Engineer: The surface our minibinder covers is a patch of helices, strands and loops on a Brevundimonas VapC family toxin, from a type II toxin-antitoxin system.

The target is: MVNAYLDASVLYSVLIADTHSERVGAWLVDGPTVTFSLWTLTETSSALSHAQRTGRITAGERRGAEIEMDRLLDPTRPDAVIGPEDFLEARRLLERHTTLRAPDALHLAIAEREGWALATLDRGLAAAAEQQGVTLALP

The starting binder is: KKKQKALKYLLQGLLEVKEFSKDSNPSEYEEIYELYEEFFDIVVAIFDSDDDDDDDDEEELERAFERFLERLQRVR

Structure prediction before any mutation:
């Protein structure tokens, strides 16, 4: 059964309206089932900090996004459980894909281990995923 | 599987709220988010049920989402 793992770029565009939100919304209508990890939430929170610091969102908008993330976690909990082997695989991925960033390598390792498709707006992560044989979910 | 379907609807609902709010008066924001909260609670209740009939659950989720969208469009 195909399931799509969301990285932070996709989750961010759900929480904060940006230029990608329409594309993500259209994809969700007819797309596969979805999941994410605690890493997705952590990296999304980092993106929210950056957006707040640069004035793209207000403190109130940031707090609202954090509340919505917490709600998604508590009653439905992300299905992806991260283990030590994901970190080891992420290091191998970084050796093979020298332009890949460490946060993205961990997303890729998780999706690869579970056999999930990967939904990302990040072109570098998408390229690495294709090279690894991980299906891209978001067109 | 039931959890992943529920999550998909919750994300769709959140996107709808964000898009609708862009064109709404600030005085309407509380009502808009209250509708989403009600929708969220319904989805969680469906997800937490011991019901093992996945077809009934998906129909129930879809009806909840459609009702949420209808109520959202009526906000003034």
């Amino acid at each position: 059964m195909v399931n799509a793992y969301l990285d932070a770029s996709v989750l961010y565009s759900v929480l904060i309206a940006d230029t990608h939100s329409e594309r993500v919304g259209a994809w969700l209508v007819d797309g596969p089932t979805v999941t994410f990890s605690l890493w997705t939430l952590t990296e999304t929170s980092s993106a929210l900090s950056h957006a707040q610091r640069t004035g793209r969102i207000t403190a109130g908008e940031r707090r609202g996004a954090e509340i919505e993330m917490d709600r998604l976690l508590d009653p439905t909990r992300p299905d992806a459980v991260i283990g030590p082997e994901d970190f080891l695989e992420a290091r191998r991925l970084l050796e093979r894909h020298t332009t890949l960033r460490a946060p993205d390598a961990l997303h890729l390792a998780i999706a690869e281990r579970e056999g999930w498709a990967l939904a990302t707006l990040d072109r570098g992560l998408a390229a690495a995923a294709e090279q690894q044989g991980v299906t891209l979910a978001l067109p | 599987k039931k959890k992943q379907k529920a999550l998909k609807y919750l994300l769709q609902g959140l996107l709808e709220v964000k898009e609708f709010s862009k064109d709404s008066n600030p005085s309407e924001y509380e009502e808009i988010y209250e509708l989403y909260e009600e929708f969220f609670d319904i989805v969680v209740a469906i997800f937490d049920s011991d019901d093992d009939d996945d077809d009934d659950d998906e129909e129930e989720l879809e009806r909840a989402f459609e009702r949420f969208l209808e109520r959202l469009q009526r906000v003034r």

Analyst: The binder lays helix 1 across that patch, with helix 2 alongside. All structures and outcomes here are computed, and none is a laboratory measurement. Each trial makes substitutions in the incumbent, the best binder so far.

Engineer: Should K5I, K8R and L14Y, all in helix 1, bind worse than the start?

Analyst: Yes, far worse is predicted, with no reliable pose. Originally, binder K8 hydrogen-bonds to the backbone of target L28 and G31, L14 rests on target V14 and E68, and K5 only grazes target T33. Their effects can't be separated.

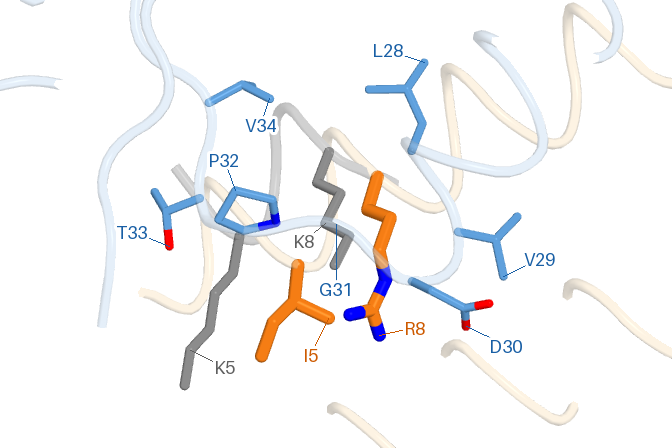
K8R and K5I near target L28, G31 and T33, with old side chains gray, new ones orange and target residues blue. The close-ups each come from a single predicted structure, whose polar contacts are dashed; the text goes by what most predictions agree on, which may be fewer bonds.

Engineer: How do Q12K, K18E, E37N and V44K look for binding?

Analyst: Very poor; predicted binding deteriorates sharply, leaving the placement uncertain. All four alter charge. Binder E37 normally pairs with target R71 and V44 touches target P75, so losing that salt bridge or charging a nonpolar contact may hurt.

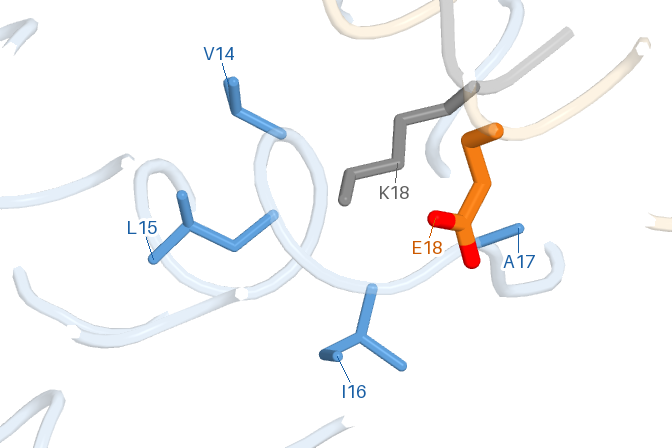
K18E beside target V14, L15, I16 and A17.

Engineer: How would K8Y, K18W and D41Q change engagement?

Analyst: They are predicted to weaken it greatly, and no dependable pose emerges. Bulky rings replace two lysines that hydrogen-bond to the target backbone, while helix 2 loses the charge D41 offers target R71. Any of these could contribute.

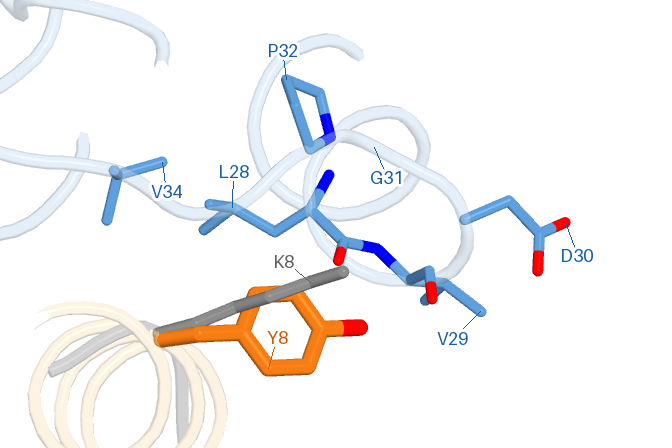
K8Y laid onto the earlier pose, near target L28 and G31.

Engineer: Are L7R, K8R, Q12E and L14Y worth it?

Analyst: Not for binding; little change is expected. Binder R7 keeps leucine's contacts with target V34 and F36 and adds a salt bridge to target D79, while Y14 meets target L15, E68 and L72. But binder K3 loses its own bridge to D79, and position 8 its backbone hydrogen bonds. Gains and losses may cancel.

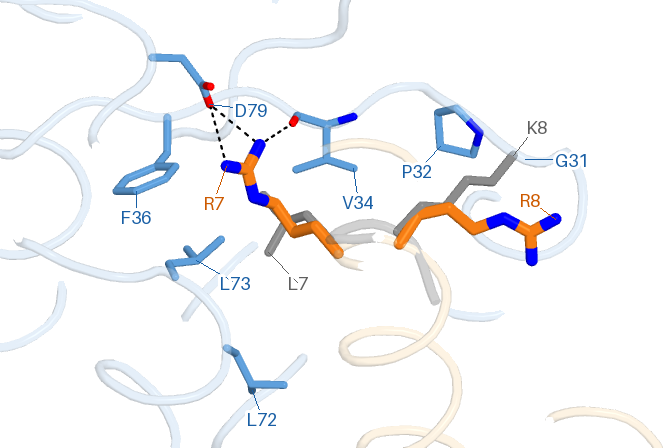
L7R and K8R among target G31, V34, F36 and D79.

Engineer: Should the K3R, L15R and K18R variant bind worse than the incumbent?

Analyst: Yes, much worse in the prediction, which can't place it confidently. Binder L15 sits against target V14, S21 and V24, a largely nonpolar spot that may resist arginine, though the lysine replacements could also matter.

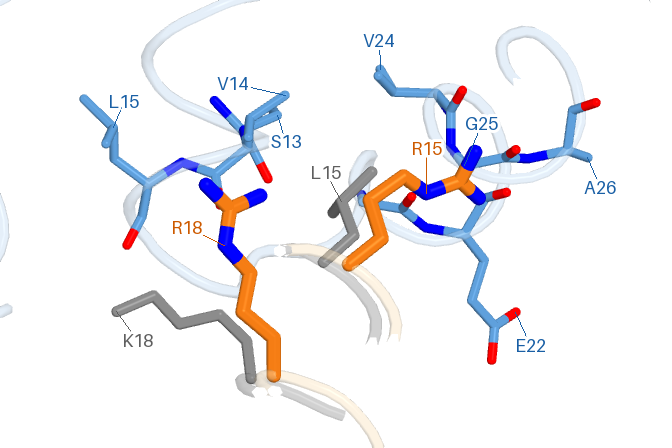
K18R and L15R laid onto the earlier pose, near target V14, L15 and S21.

Engineer: How do L7H and K8E look?

Analyst: Poor; modelled binding drops steeply, without a trustworthy pose. Histidine may fit target V34 and F36 less well than leucine, and a glutamate side chain cannot donate the hydrogen bonds that binder K8 does.

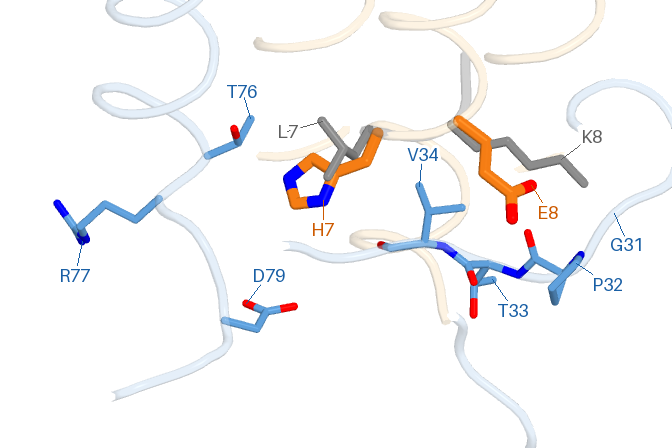
L7H and K8E laid onto the earlier pose, near target G31, V34 and D79.

Engineer: What would Q4N, K8M and L15S do to engagement?

Analyst: A severe weakening is predicted, with no clear placement. Asparagine may fall short of binder Q4's hydrogen bond to target D79, methionine lacks lysine's donor group, and serine offers little nonpolar surface to target V14 and V24.

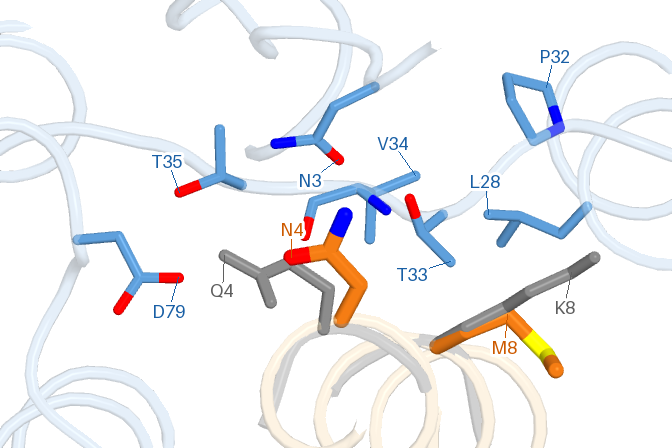
Q4N and K8M laid onto the earlier pose, near target L28, T33 and D79.

Engineer: I'm thinking about K8I, Q12M and L15E. Worth it?

Analyst: Probably not; binding is predicted to fall a long way, and the pose is unresolved. Plausibly, binder position 8 misses its hydrogen bonds, and a charge at 15 sits badly beside the target's valines.

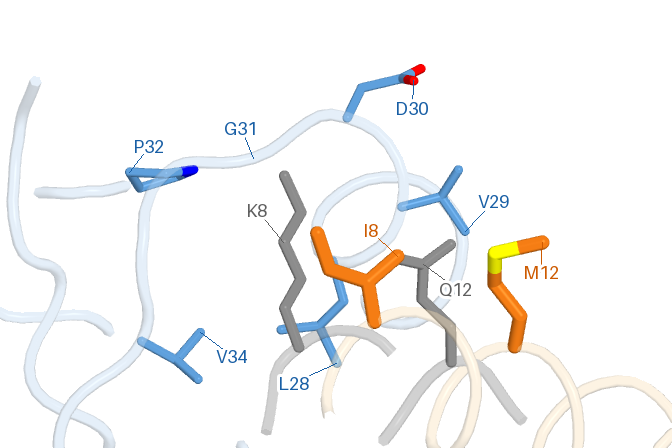
K8I and Q12M beside target L28, V29 and G31.

Engineer: Should we expect worse binding from K1I, Q4L, L7V and L14H?

Analyst: Yes, far worse is expected, with no firm pose. Binder K1, in the opening loop, hardly reaches the target. Likelier causes are losing Q4's hydrogen bond, shortening L7 against target V34 and F36, or putting polar histidine beside target V14.

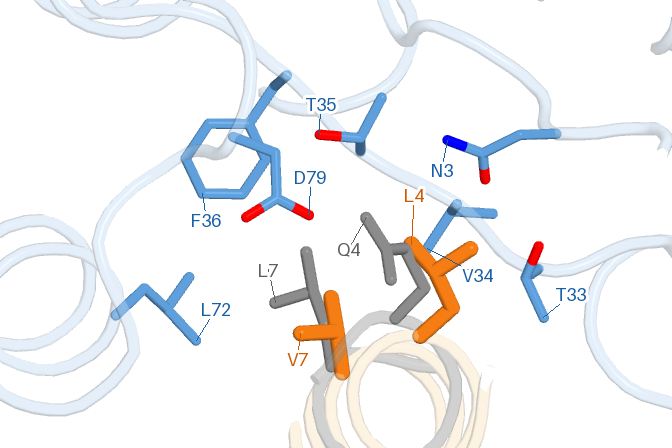
Q4L and L7V laid onto the earlier pose, near target V34, F36 and D79.

Engineer: How does the set K1F, L11T, L15Y and F47N look?

Analyst: Very poor; computed binding deteriorates heavily and the placement is unreliable. Binder L11 lies against target V14 and L72, where smaller, polar threonine may serve badly. Binder K1 and F47 are peripheral, but no substitution is isolated.

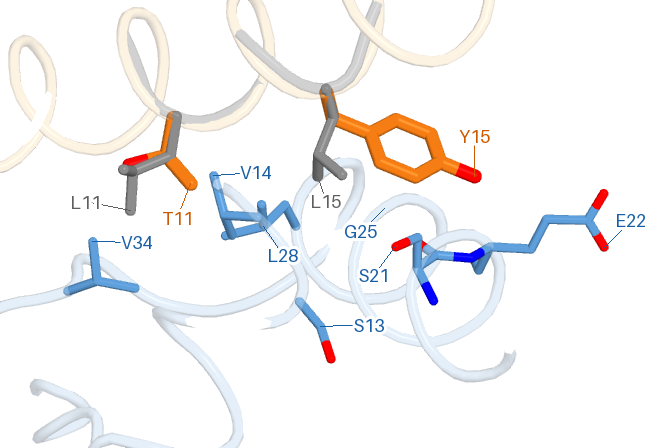
L11T and L15Y laid onto the earlier pose, near target V14, S21 and L28.

Engineer: How would K8R and L15A change engagement?

Analyst: They weaken it in the prediction. Binder R8 keeps the hydrogen bond to target L28 but not G31. Alanine only brushes the surface that leucine covers, and binder L11 loses target V14, suggesting an underfilled interface.

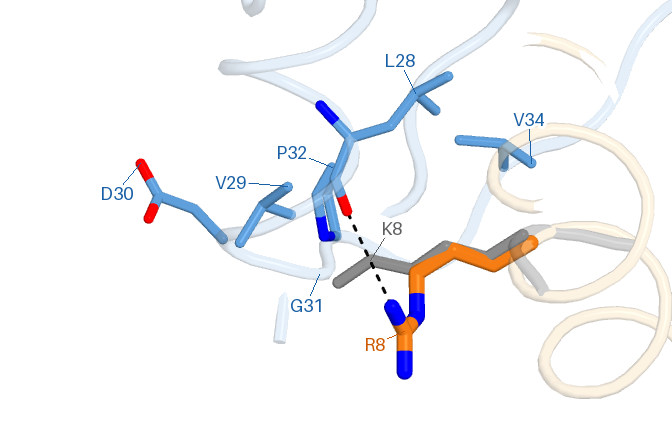
K8R beside target L28, G31 and P32.

Engineer: Are L14M and L15F worth making?

Analyst: Probably not; binding is predicted to fall. Both binder leucines contact target V14 and both replacements stay hydrophobic, so shape may matter. Without a credible pose, the contacts can't settle it.

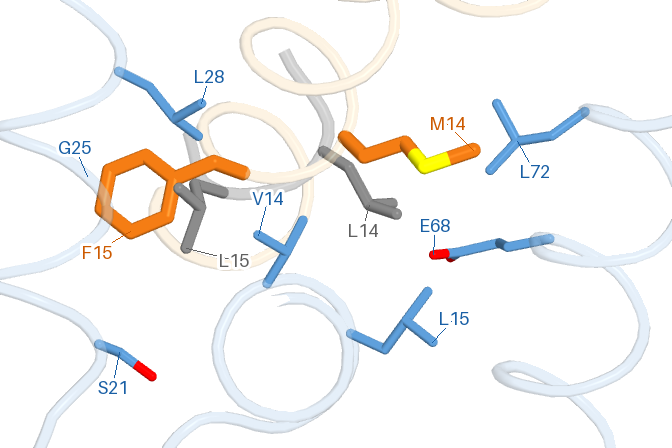
L15F and L14M near target V14, S21 and E68.

Engineer: Should Q12L, L15Y and K18G bind worse than the incumbent?

Analyst: No, about the same is predicted, so the starting design stays. Binder L12 adds target V29 to its L28 contact, and Y15 lies along target S21, E22 and G25. Glycine gives up K18's hydrogen bond to target L15, perhaps offsetting those contacts.

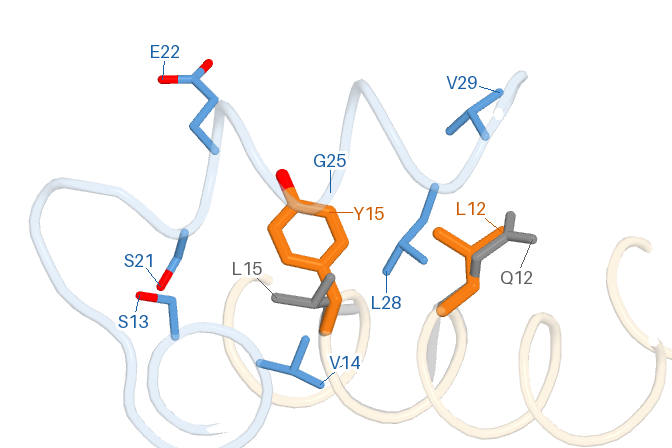
L15Y and Q12L near target S21, G25, L28 and V29.

Engineer: How do Q4H, L14V and E37V look for binding?

Analyst: Promising: predicted binding improves, and this becomes the incumbent. Binder H4 keeps the hydrogen bond to target D79, adds one to target N3 and touches target T35. Binder V14 still meets target V14. E37V removes a like charge near target E68 but also the bridge to target R71, which binder Y33 now hydrogen-bonds. The credit can't be divided.

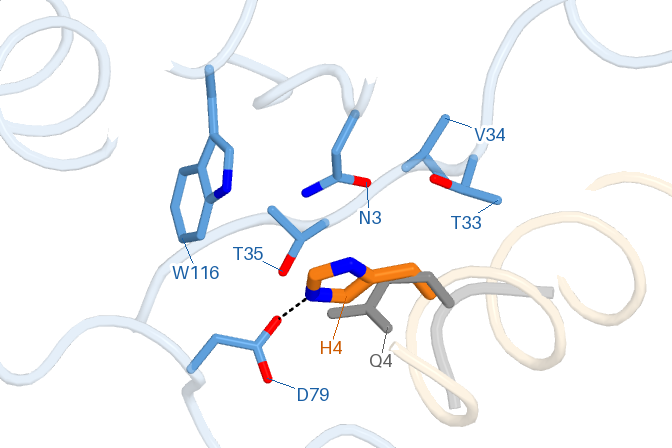
Q4H among target N3, T33, T35 and D79.

Engineer: How would Q12L, V14Y, V37D and D54E change that design's engagement?

Analyst: They are predicted to strengthen it, and all four carry forward. Binder L12 covers nonpolar target L28 and V29, and Y14 reaches target L15 and E68. D37 restores the salt bridge to target R71 as binder Y33's hydrogen bond goes. E54, in helix 3, makes no lasting contact, so probably matters least.

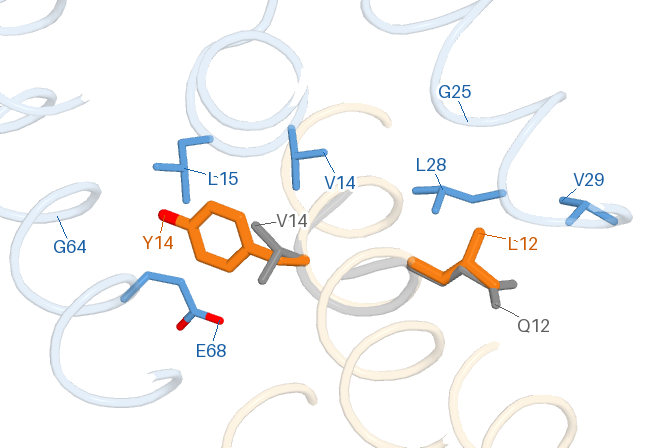
V14Y and Q12L near target L15, L28, V29 and E68.

Engineer: What about H4Q, K8R, Y14Q and D23T? Worth it?

Analyst: Probably not; predicted binding falls and the binder sits differently. Its position 4 leaves target N3 and D79 for the backbone of target S13 and V14. R8 moves to target L15 and Q14 to target P32 and V34, while position 23 stays out of contact. The two lost rings may help hold the incumbent's orientation.

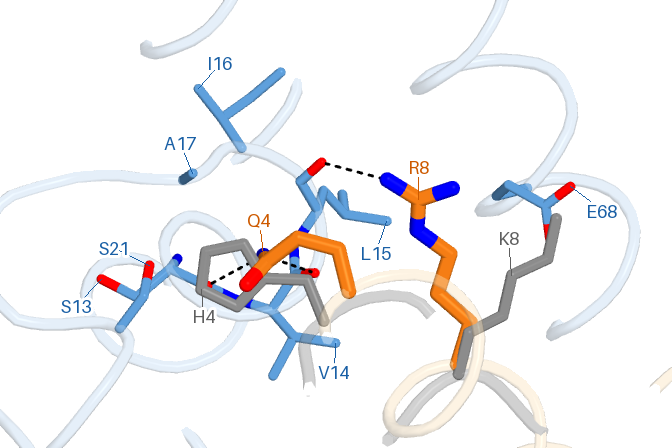
H4Q and K8R near target S13, V14, L15 and E68, with the old binder laid onto the new pose.

Engineer: Should L10P and Y14L bind worse than the incumbent?

Analyst: Yes, weaker binding is predicted. Proline nearly loses binder L10's contact with target L72 and, lacking a backbone NH, may distort helix 1. Leucine at 14 keeps target E68 but trades target L15 for V14.

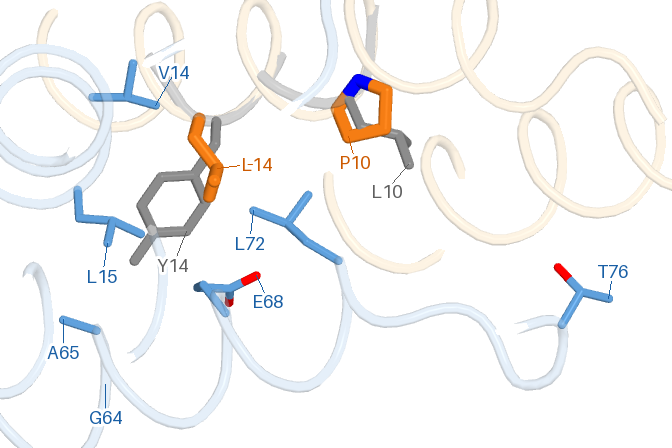
Y14L and L10P near target V14, L15, E68 and L72.

Engineer: How do L15Y and F47L look?

Analyst: Promising: modelled binding improves, and both are kept. Binder position 15 leaves target V14 and V24 for S21 and E22, retaining G25, whose lack of a side chain may leave room for the ring. L47 keeps phenylalanine's contact with target P75. Binder F40 gains target L72 as L11 loses it. Either substitution could be responsible.

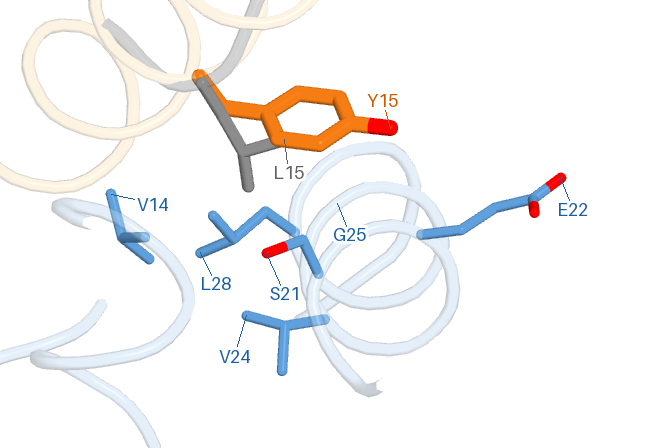
L15Y beside target S21, E22 and G25.

Engineer: Which design comes out best overall?

Analyst: This one, predicted to bind far better than the start, with a confidently modelled interface. Its net substitutions are Q4H, Q12L, L14Y, L15Y, E37D, F47L and D54E.

Its sequence is: KKKHKALKYLLLGYYEVKEFSKDSNPSEYEEIYELYDEFFDIVVAILDSDDDDEDDDEEELERAFERFLERLQRVR

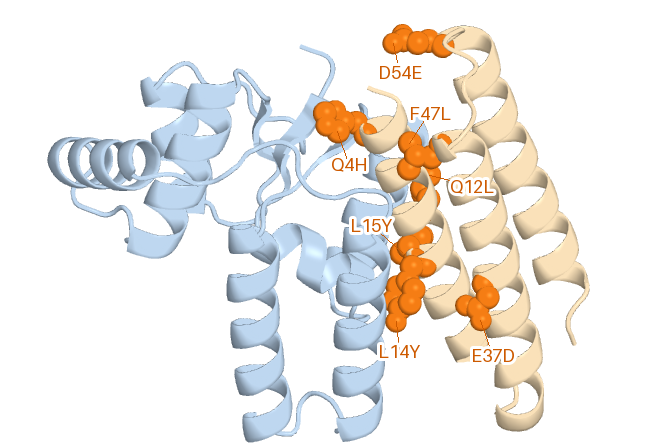
The final complex, with the target pale blue, the binder pale orange and side chains that differ from the start as orange spheres.

Engineer: So what does this target want from a binder?

Analyst: The predictions favor a nonpolar face on helix 1: binder L7 on target V34 and F36, L10 on target L72, L11 on target V14, and L12 on target L28 and V29. Beside it, they favor tyrosines at binder 14 and 15, against target L15 and E68 and target S21, E22 and G25 respectively. Polar anchors complete the helix: binder K3 pairs with target D79, H4 hydrogen-bonds to target N3 and D79, and K8 to the target backbone at G31. On helix 2, the favored design offers an aspartate at 37 to target R71 and hydrophobic side chains at 40, 44 and 47 to target P75.

These preferences are inferred from grouped substitutions, and context matters, since both tyrosines also appear in variants that fare far worse. With that caution, the predictions favor keeping lysine at binder 8, and avoiding proline within helix 1, a small polar residue at 11, and small or charged residues at 15.